Mutating a minibinder against a DUF779 domain-containing protein

The target was a DUF779 domain-containing protein from unclassified Caudoviricetes, or possibly one domain of it.

Target sequence: MTSNVTIEDRYRSALTEVRMNSDVLVFDNYPSCCGSCAGSEIEHENPDADYVYFINTQGRGLMFKDGEPYHFEDPEDMEPERPATNVYFSHSTLKAAGILRDAFVKFGLTVEWNGSDVKCVTLKF

Starting binder sequence: SSLSSLKGLSEEAAKEMIEIIKEMALKNPDFREELKNLAKGEPAKNPKGREAFKELVKILSERTGVPKIIILANMEELAIIVVEELEEELEQ

The two are predicted to dock like this:
């Protein structure tokens, strides 16, 4: 029985799967003031890499309490401010997006992605 | 890092996993490199280390009876614990 498996367990397992079983780089909760800044920094430090990310500011950061997902406002004082319903992963390539989507589906999470390089992979809770 | 941060694992299972991971890291430099990356939250880059990781998850599940999804969910914290223990032992 997997009835004790939490949303947090599924999320962390999916990211571990991507990190350890593909060449896609995962930068969840990336410390940056904006998505464009994060993308530029990641690309500069990892030229030609396949990667996915979301930032930990602007209320987009993800944390868990009792296995349930929340957003926080201040990365320096993380409190579960409001339940998370969506996390939007930016991606460098269609390959990275597809691998991330498949990992989330493998571990029983709901994801929306239209297959386009202009739309985020959206993890839904 | 402490054992209390390992969710869904008994203390006995967690201790056994830590010893198995430590043993593999001591024997396999490619795995040890990727374990250190995982402990820092950095991407895994070494294909030989990734293959050892797949074998590790299988071994941990078989030895402890813990489902693979729970092992994977705790793997980052387990890596932190093992790397800290290995570094402390080498510093002495």

No experiment stands behind these structures or binding outcomes; all are computed predictions.

Mutating the binder's alanine 73 to phenylalanine likely disfavored complex formation. In helix 4, Ala73 had touched target Asp9 and hydrogen-bonded through its backbone to Ser13. The ring reached further, to target Val5, Arg10 and Phe107, but binder Ile69 and Leu72 lost contacts, suggesting that it crowded its neighbors. The starting design remained the baseline, the best design so far, on which each new variant was built.

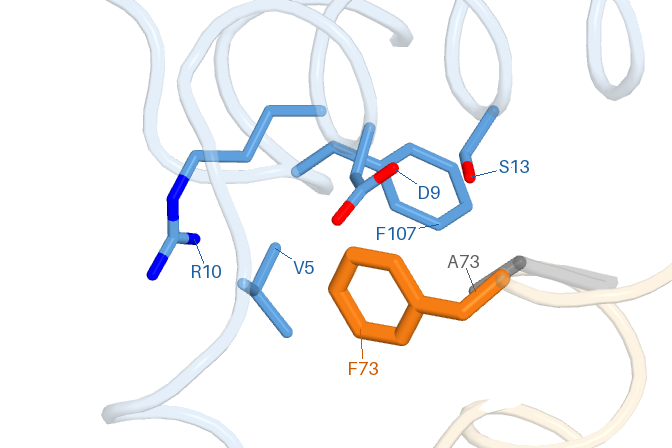
Alanine 73 to phenylalanine, with the old binder laid onto the new pose: old side chain gray, new one orange, and target Val5, Asp9, Arg10, Ser13 and Phe107 blue. Throughout, dashed lines are the polar contacts of just the one model drawn; some don't hold up in repeat predictions, and the text doesn't count them.

With proline 43 to asparagine, binding was expected to stay level with the baseline. This loop residue kept its contact with target Leu25 and traded packing against Phe27 for a hydrogen bond to the Val26 backbone. The exchange may have been roughly even, and proline stayed.

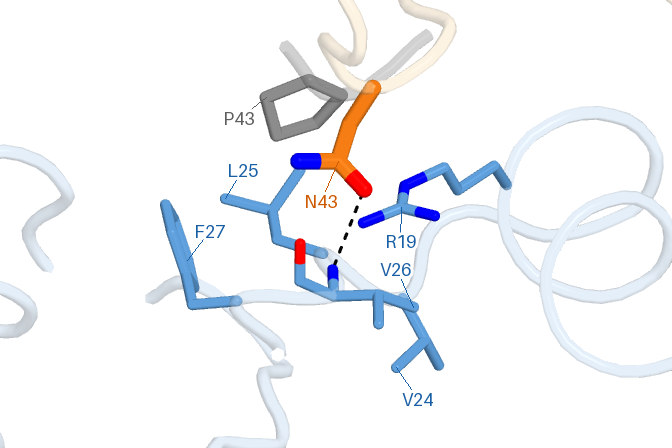
Proline 43 to asparagine, beside target Leu25, Val26 and Phe27.

The binder bearing arginine 50 to threonine and lysine 54 to threonine underperformed the baseline in prediction and was dropped. In helix 3, Arg50 had lain against target Met20 and Asn21 and hydrogen-bonded to the Ser22 backbone, while binder Lys54 touched Asn21. The threonines hydrogen-bonded to the target's Met20 backbone and Asn21, apparently a poor substitute for the longer side chains, though neither mutation could be blamed alone.

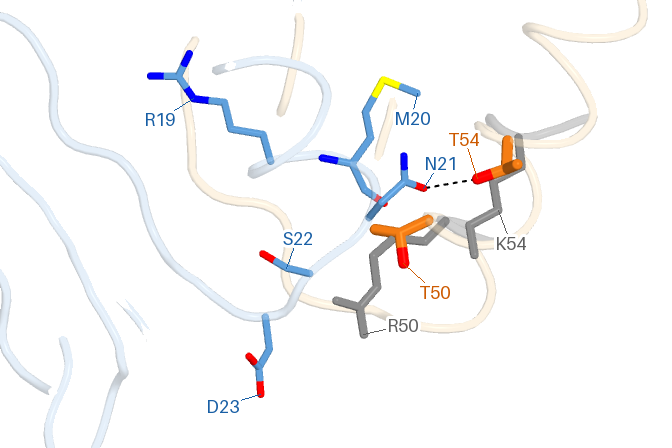
Arginine 50 to threonine and lysine 54 to threonine, with target Met20, Asn21 and Ser22.

As for arginine 50 to glutamate, predicted binding suffered greatly, so arginine stayed. No reliable complex emerged to show what became of its contacts with target Met20, Asn21 and Ser22. Placing a negative charge near target Asp23 may have been the problem.

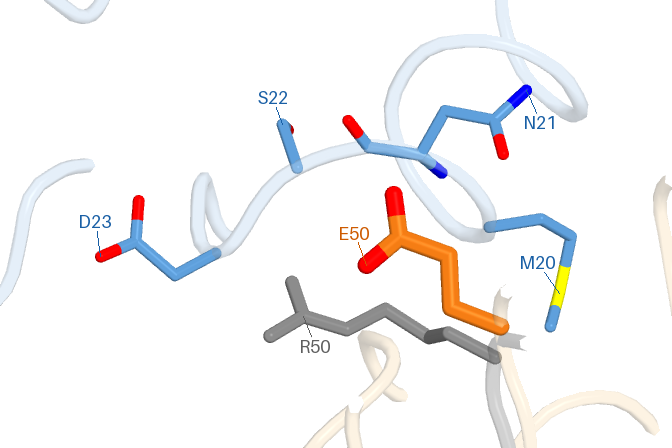
Arginine 50 to glutamate, with target Met20, Asn21, Ser22 and Asp23.

Phenylalanine 53 to arginine with leucine 72 to methionine was computed to be strongly unfavorable and was discarded. Phe53 in helix 3 had covered target Thr16 and Met20, and Leu72 in helix 4 had met target Ser13, Thr16 and Phe107. The variant could not be placed with confidence. Disrupted nonpolar packing was a plausible cause, but the mutations' effects were inseparable.

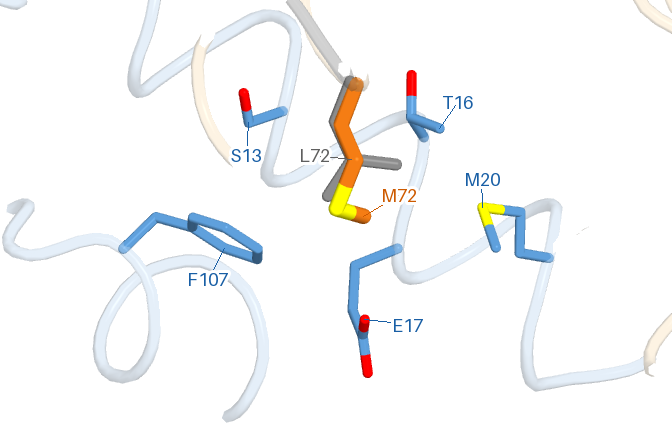
Leucine 72 to methionine, with target Ser13, Thr16, Met20 and Phe107.

The bottom line on lysine 7 to arginine was improved predicted binding. This loop residue kept its salt bridge to target Glu8 and now also packed against it. Arginine's broad guanidinium group probably suited the acidic patch well enough to outweigh the like charge of nearby target Arg12. The variant became the baseline.

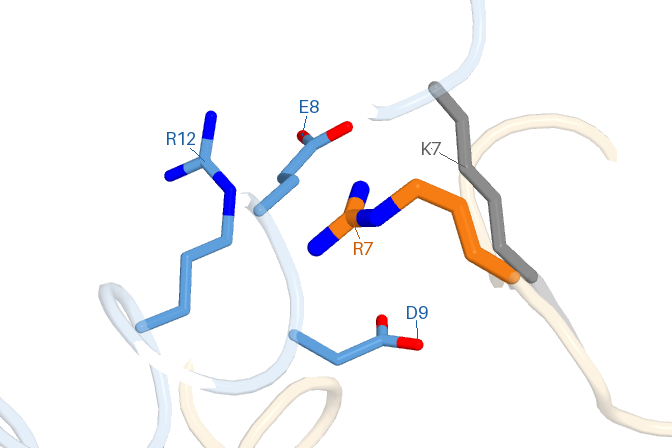
Lysine 7 to arginine, with target Glu8, Asp9 and Arg12.

Alanine 73 to asparagine likely disfavored complex formation severely, and it was not kept. Where alanine had sat against target Asp9 and Ser13, asparagine gave no dependable binding arrangement. A larger, polar group may have lacked both room and hydrogen-bond partners there.

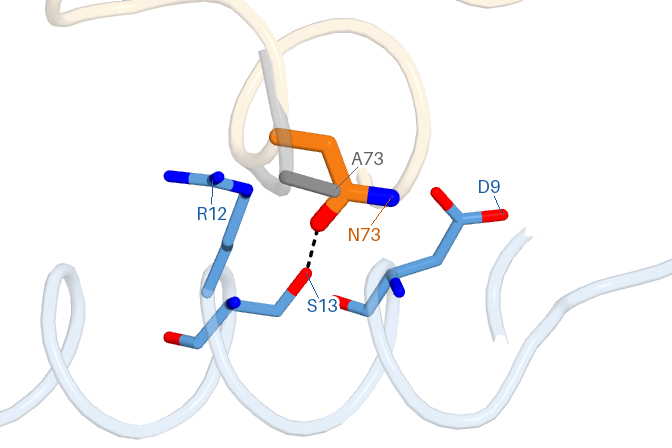
Alanine 73 to asparagine, with target Asp9, Arg12 and Ser13.

With alanine 73 to glycine, binding was expected to decrease relative to the baseline. The backbone hydrogen bond to target Ser13 survived, but packing against Asp9 disappeared with the methyl group. Glycine also tends to destabilize helices, so alanine, which was retained, probably offered both fit and helical support.

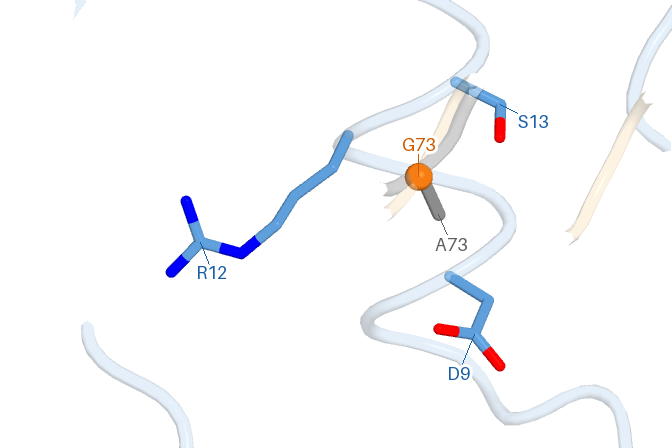
Alanine 73 to glycine, with target Asp9, Arg12 and Ser13.

The binder bearing glutamate 76 to alanine was predicted to perform like the baseline. This helix 4 position lost its salt bridge to target Arg19 and found no lasting replacement. The bridge may have contributed little, as is common when water competes for the charges. Glu76 stayed.

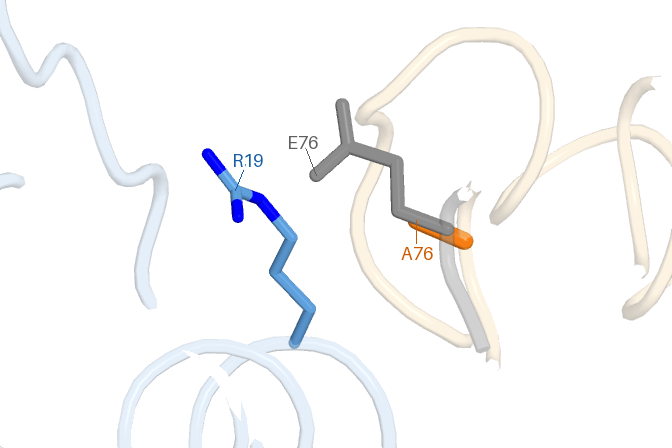
Glutamate 76 to alanine, with target Arg19.

In the case of glycine 41 to lysine, modelled binding improved. The loop kept its backbone hydrogen bond to target Arg19, and the new side chain lay against that residue. This added packing, perhaps helped by attraction to target Asp28, could explain the gain, although contacts also shifted at binder Arg50 and Phe53. Lys41 joined Arg7 in the baseline.

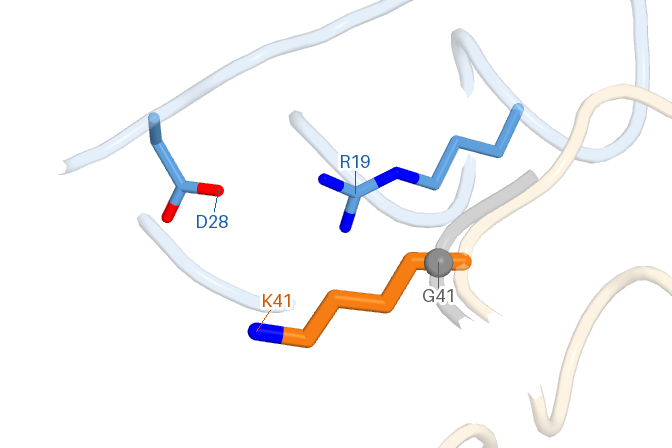
Glycine 41 to lysine, with target Arg19 and Asp28.

Lysine 41 to glutamate with isoleucine 69 to threonine was predicted to be highly unfavorable and was set aside. Binder Glu41 still touched target Arg19, but lost the backbone hydrogen bond and sat near the like charge of target Asp28. In helix 4, Thr69 gave up isoleucine's packing against target Val5, Arg10 and Phe107. Repulsion, lost hydrophobic contact or both could have been responsible.

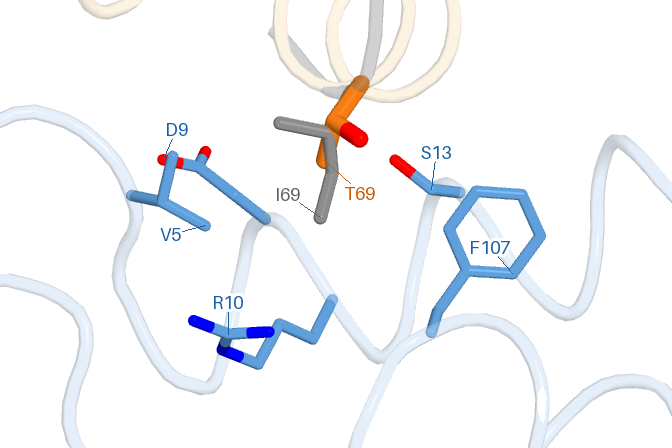
Isoleucine 69 to threonine, with target Val5, Arg10, Ser13 and Phe107.

The verdict on proline 43 to asparagine, tried again on the newer baseline, was poorer predicted binding. Proline had rested against target Asp23 and Leu25, whereas asparagine touched Arg19 and Leu25 and hydrogen-bonded to the backbones of Asp23 and Val24. These contacts did not readily explain the decline, but the result showed that a mutation's effect can depend on its background. Proline was retained.

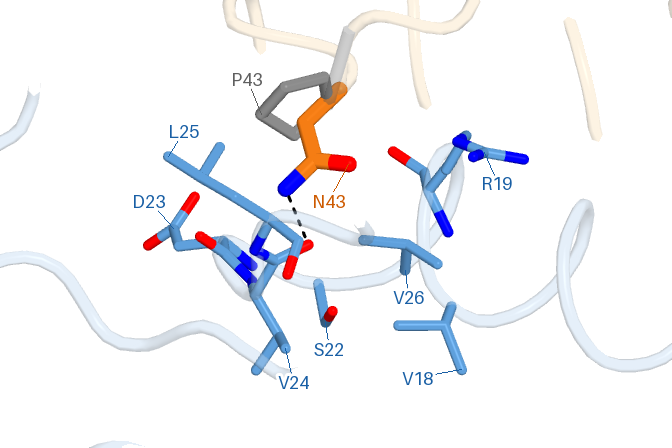
Proline 43 to asparagine, with target Arg19, Asp23, Val24 and Leu25.

Arginine 7 to glutamate with isoleucine 69 to leucine likely disfavored complex formation strongly, and neither was kept. Binder position 7 lost its salt bridges to target Glu8 and Asp9. Binder Leu69 still reached target Val5 and Phe107, but packed against Asp9 and Ser13 in place of Arg10. Charge reversal beside an acidic patch seemed the likelier cause, though it was not isolated.

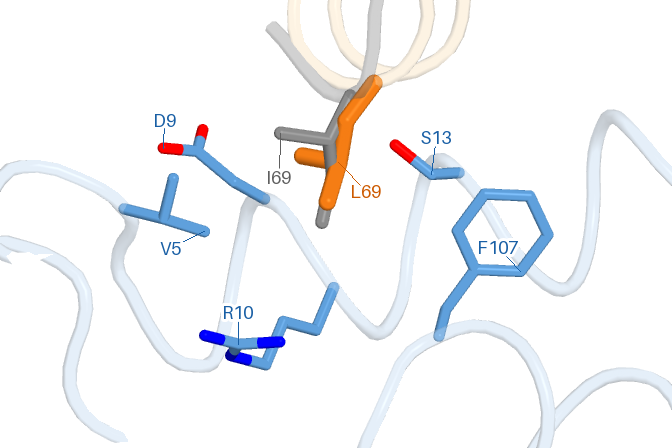
Isoleucine 69 to leucine, with target Val5, Asp9, Arg10, Ser13 and Phe107.

Once arginine 7 to glutamine and alanine 73 to leucine were combined, binding was expected to fall far below the baseline, which therefore stood. The variant's position on the target was uncertain. It removed the charge that had paired with target Glu8 and Asp9 and added bulk where alanine had met target Asp9 and Ser13; either could have mattered.

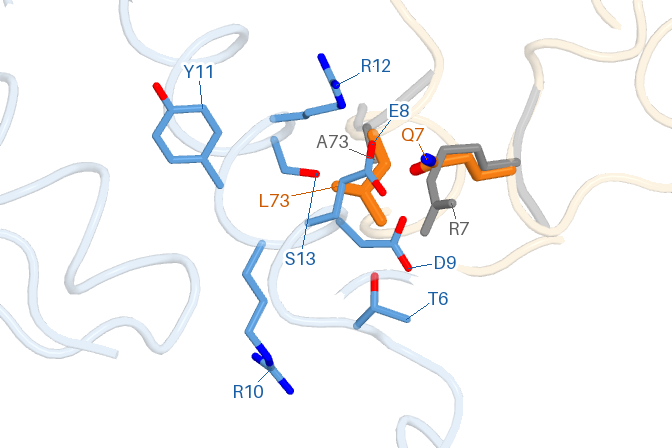
Arginine 7 to glutamine and alanine 73 to leucine, laid onto the earlier design's pose, with target Glu8, Asp9, Arg12 and Ser13.

The binder bearing glutamate 34 to alanine and proline 67 to serine outperformed the baseline in prediction and replaced it. Neither original residue had held a steady contact with the target. Ala34 in helix 2 only grazed target Met20, and Ser67, in a binder loop, remained unengaged. Binder Arg50 gained a salt bridge to target Asp23, so the benefit may have been indirect, but neither mutation could be credited alone.

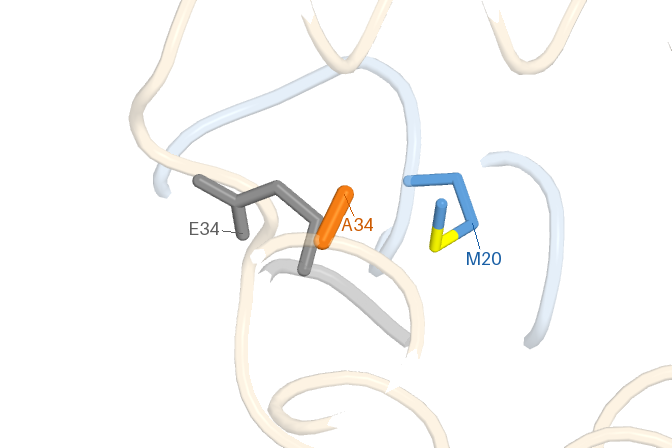
Glutamate 34 to alanine, with target Met20.

As for isoleucine 69 to valine, computed binding was essentially unaffected. Valine lost contact with target Arg10 but kept Val5, Phe107 and the backbone hydrogen bond to Ser13. A branched hydrophobic side chain reaching those nonpolar residues appeared sufficient. Ile69 stayed.

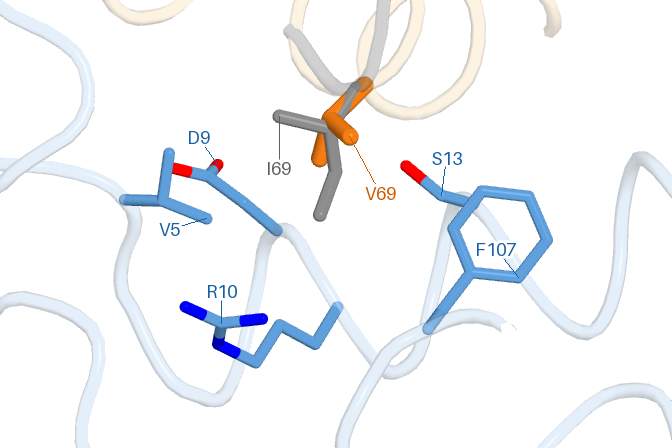
Isoleucine 69 to valine, with target Val5, Arg10, Ser13 and Phe107.

Alanine 73 to histidine was modelled as very unfavorable and was dropped. No trustworthy complex was available to compare with alanine's fit against target Asp9 and Ser13. Since larger and smaller replacements had all fared worse, the site seemed to suit a methyl group.

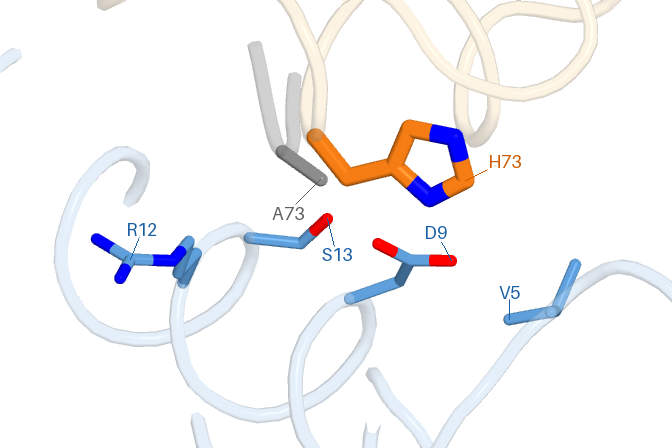
Alanine 73 to histidine, with target Val5, Asp9, Arg12 and Ser13.

The upshot of phenylalanine 53 to glutamine was about the same predicted binding. Glutamine lay against target Met20 as the ring had, while binder Arg50 gained contact with that methionine and binder Glu76 hydrogen-bonded to target Thr16. An aromatic ring thus seemed dispensable here, though the baseline kept it.

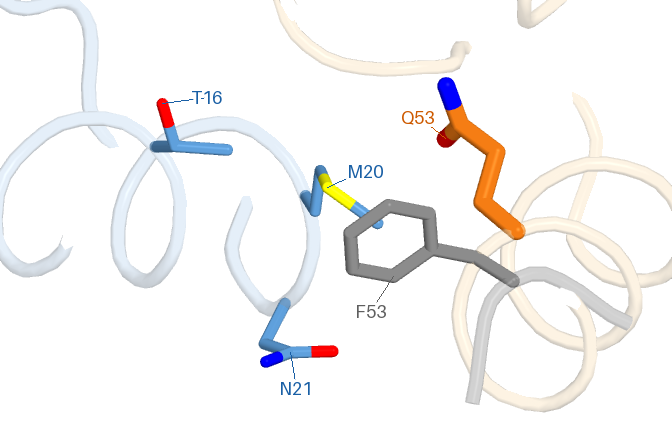
Phenylalanine 53 to glutamine, with target Thr16, Met20 and Asn21.

Lysine 54 to tyrosine likely left complex formation unaffected and was not adopted. Tyrosine gave up lysine's packing against target Asn21 and only brushed Met20. The lost contact may have been minor, or offset by new packing from binder Leu38 and Arg50.

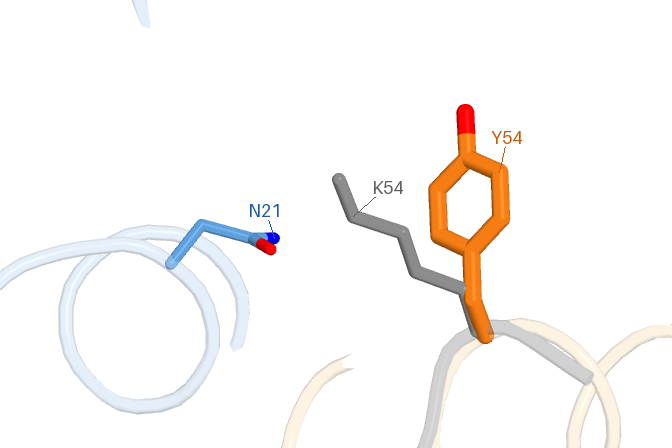
Lysine 54 to tyrosine, with target Asn21.

The best design overall carried lysine 7 to arginine, glutamate 34 to alanine, glycine 41 to lysine and proline 67 to serine. It was predicted to bind far better than the starting design, with a confidently modelled interface.

Final binder sequence: SSLSSLRGLSEEAAKEMIEIIKEMALKNPDFREALKNLAKKEPAKNPKGREAFKELVKILSERTGVSKIIILANMEELAIIVVEELEEELEQ

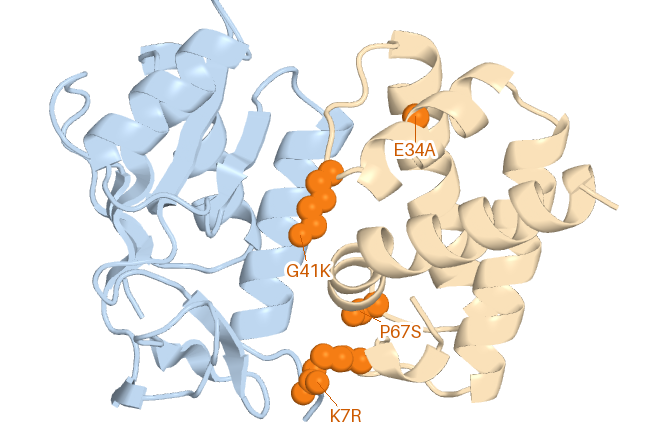
The whole final complex, with the target pale blue, the binder pale orange and side chains that differ from the start as orange spheres.

The predictions favored a binder whose helix 4 fitted closely against the target. That meant alanine at binder position 73, against target Asp9 and Ser13, and isoleucine or valine at binder position 69, against target Val5 and Phe107. Binder Ile70, Leu72 and Met75 extended this surface, while binder Leu38 and Phe53 covered target Met20 and binder Pro43 met target Leu25. Around this packing, the predictions favored long, positive side chains: Arg7 by target Glu8, Lys41 by target Arg19, and Arg50 by target Asn21, Ser22 and Asp23. Binder Ala34 and Ser67 were favored as a pair, and glutamine at 53, tyrosine at 54 and alanine at 76 were each tolerated.

The predictions argued against replacing binder Ala73, placing glutamate at 50 or, in the later background, placing asparagine at 43. Glutamate at 7 or 41, threonine at 69 and arginine at 53 also looked risky, although each was seen only alongside another mutation.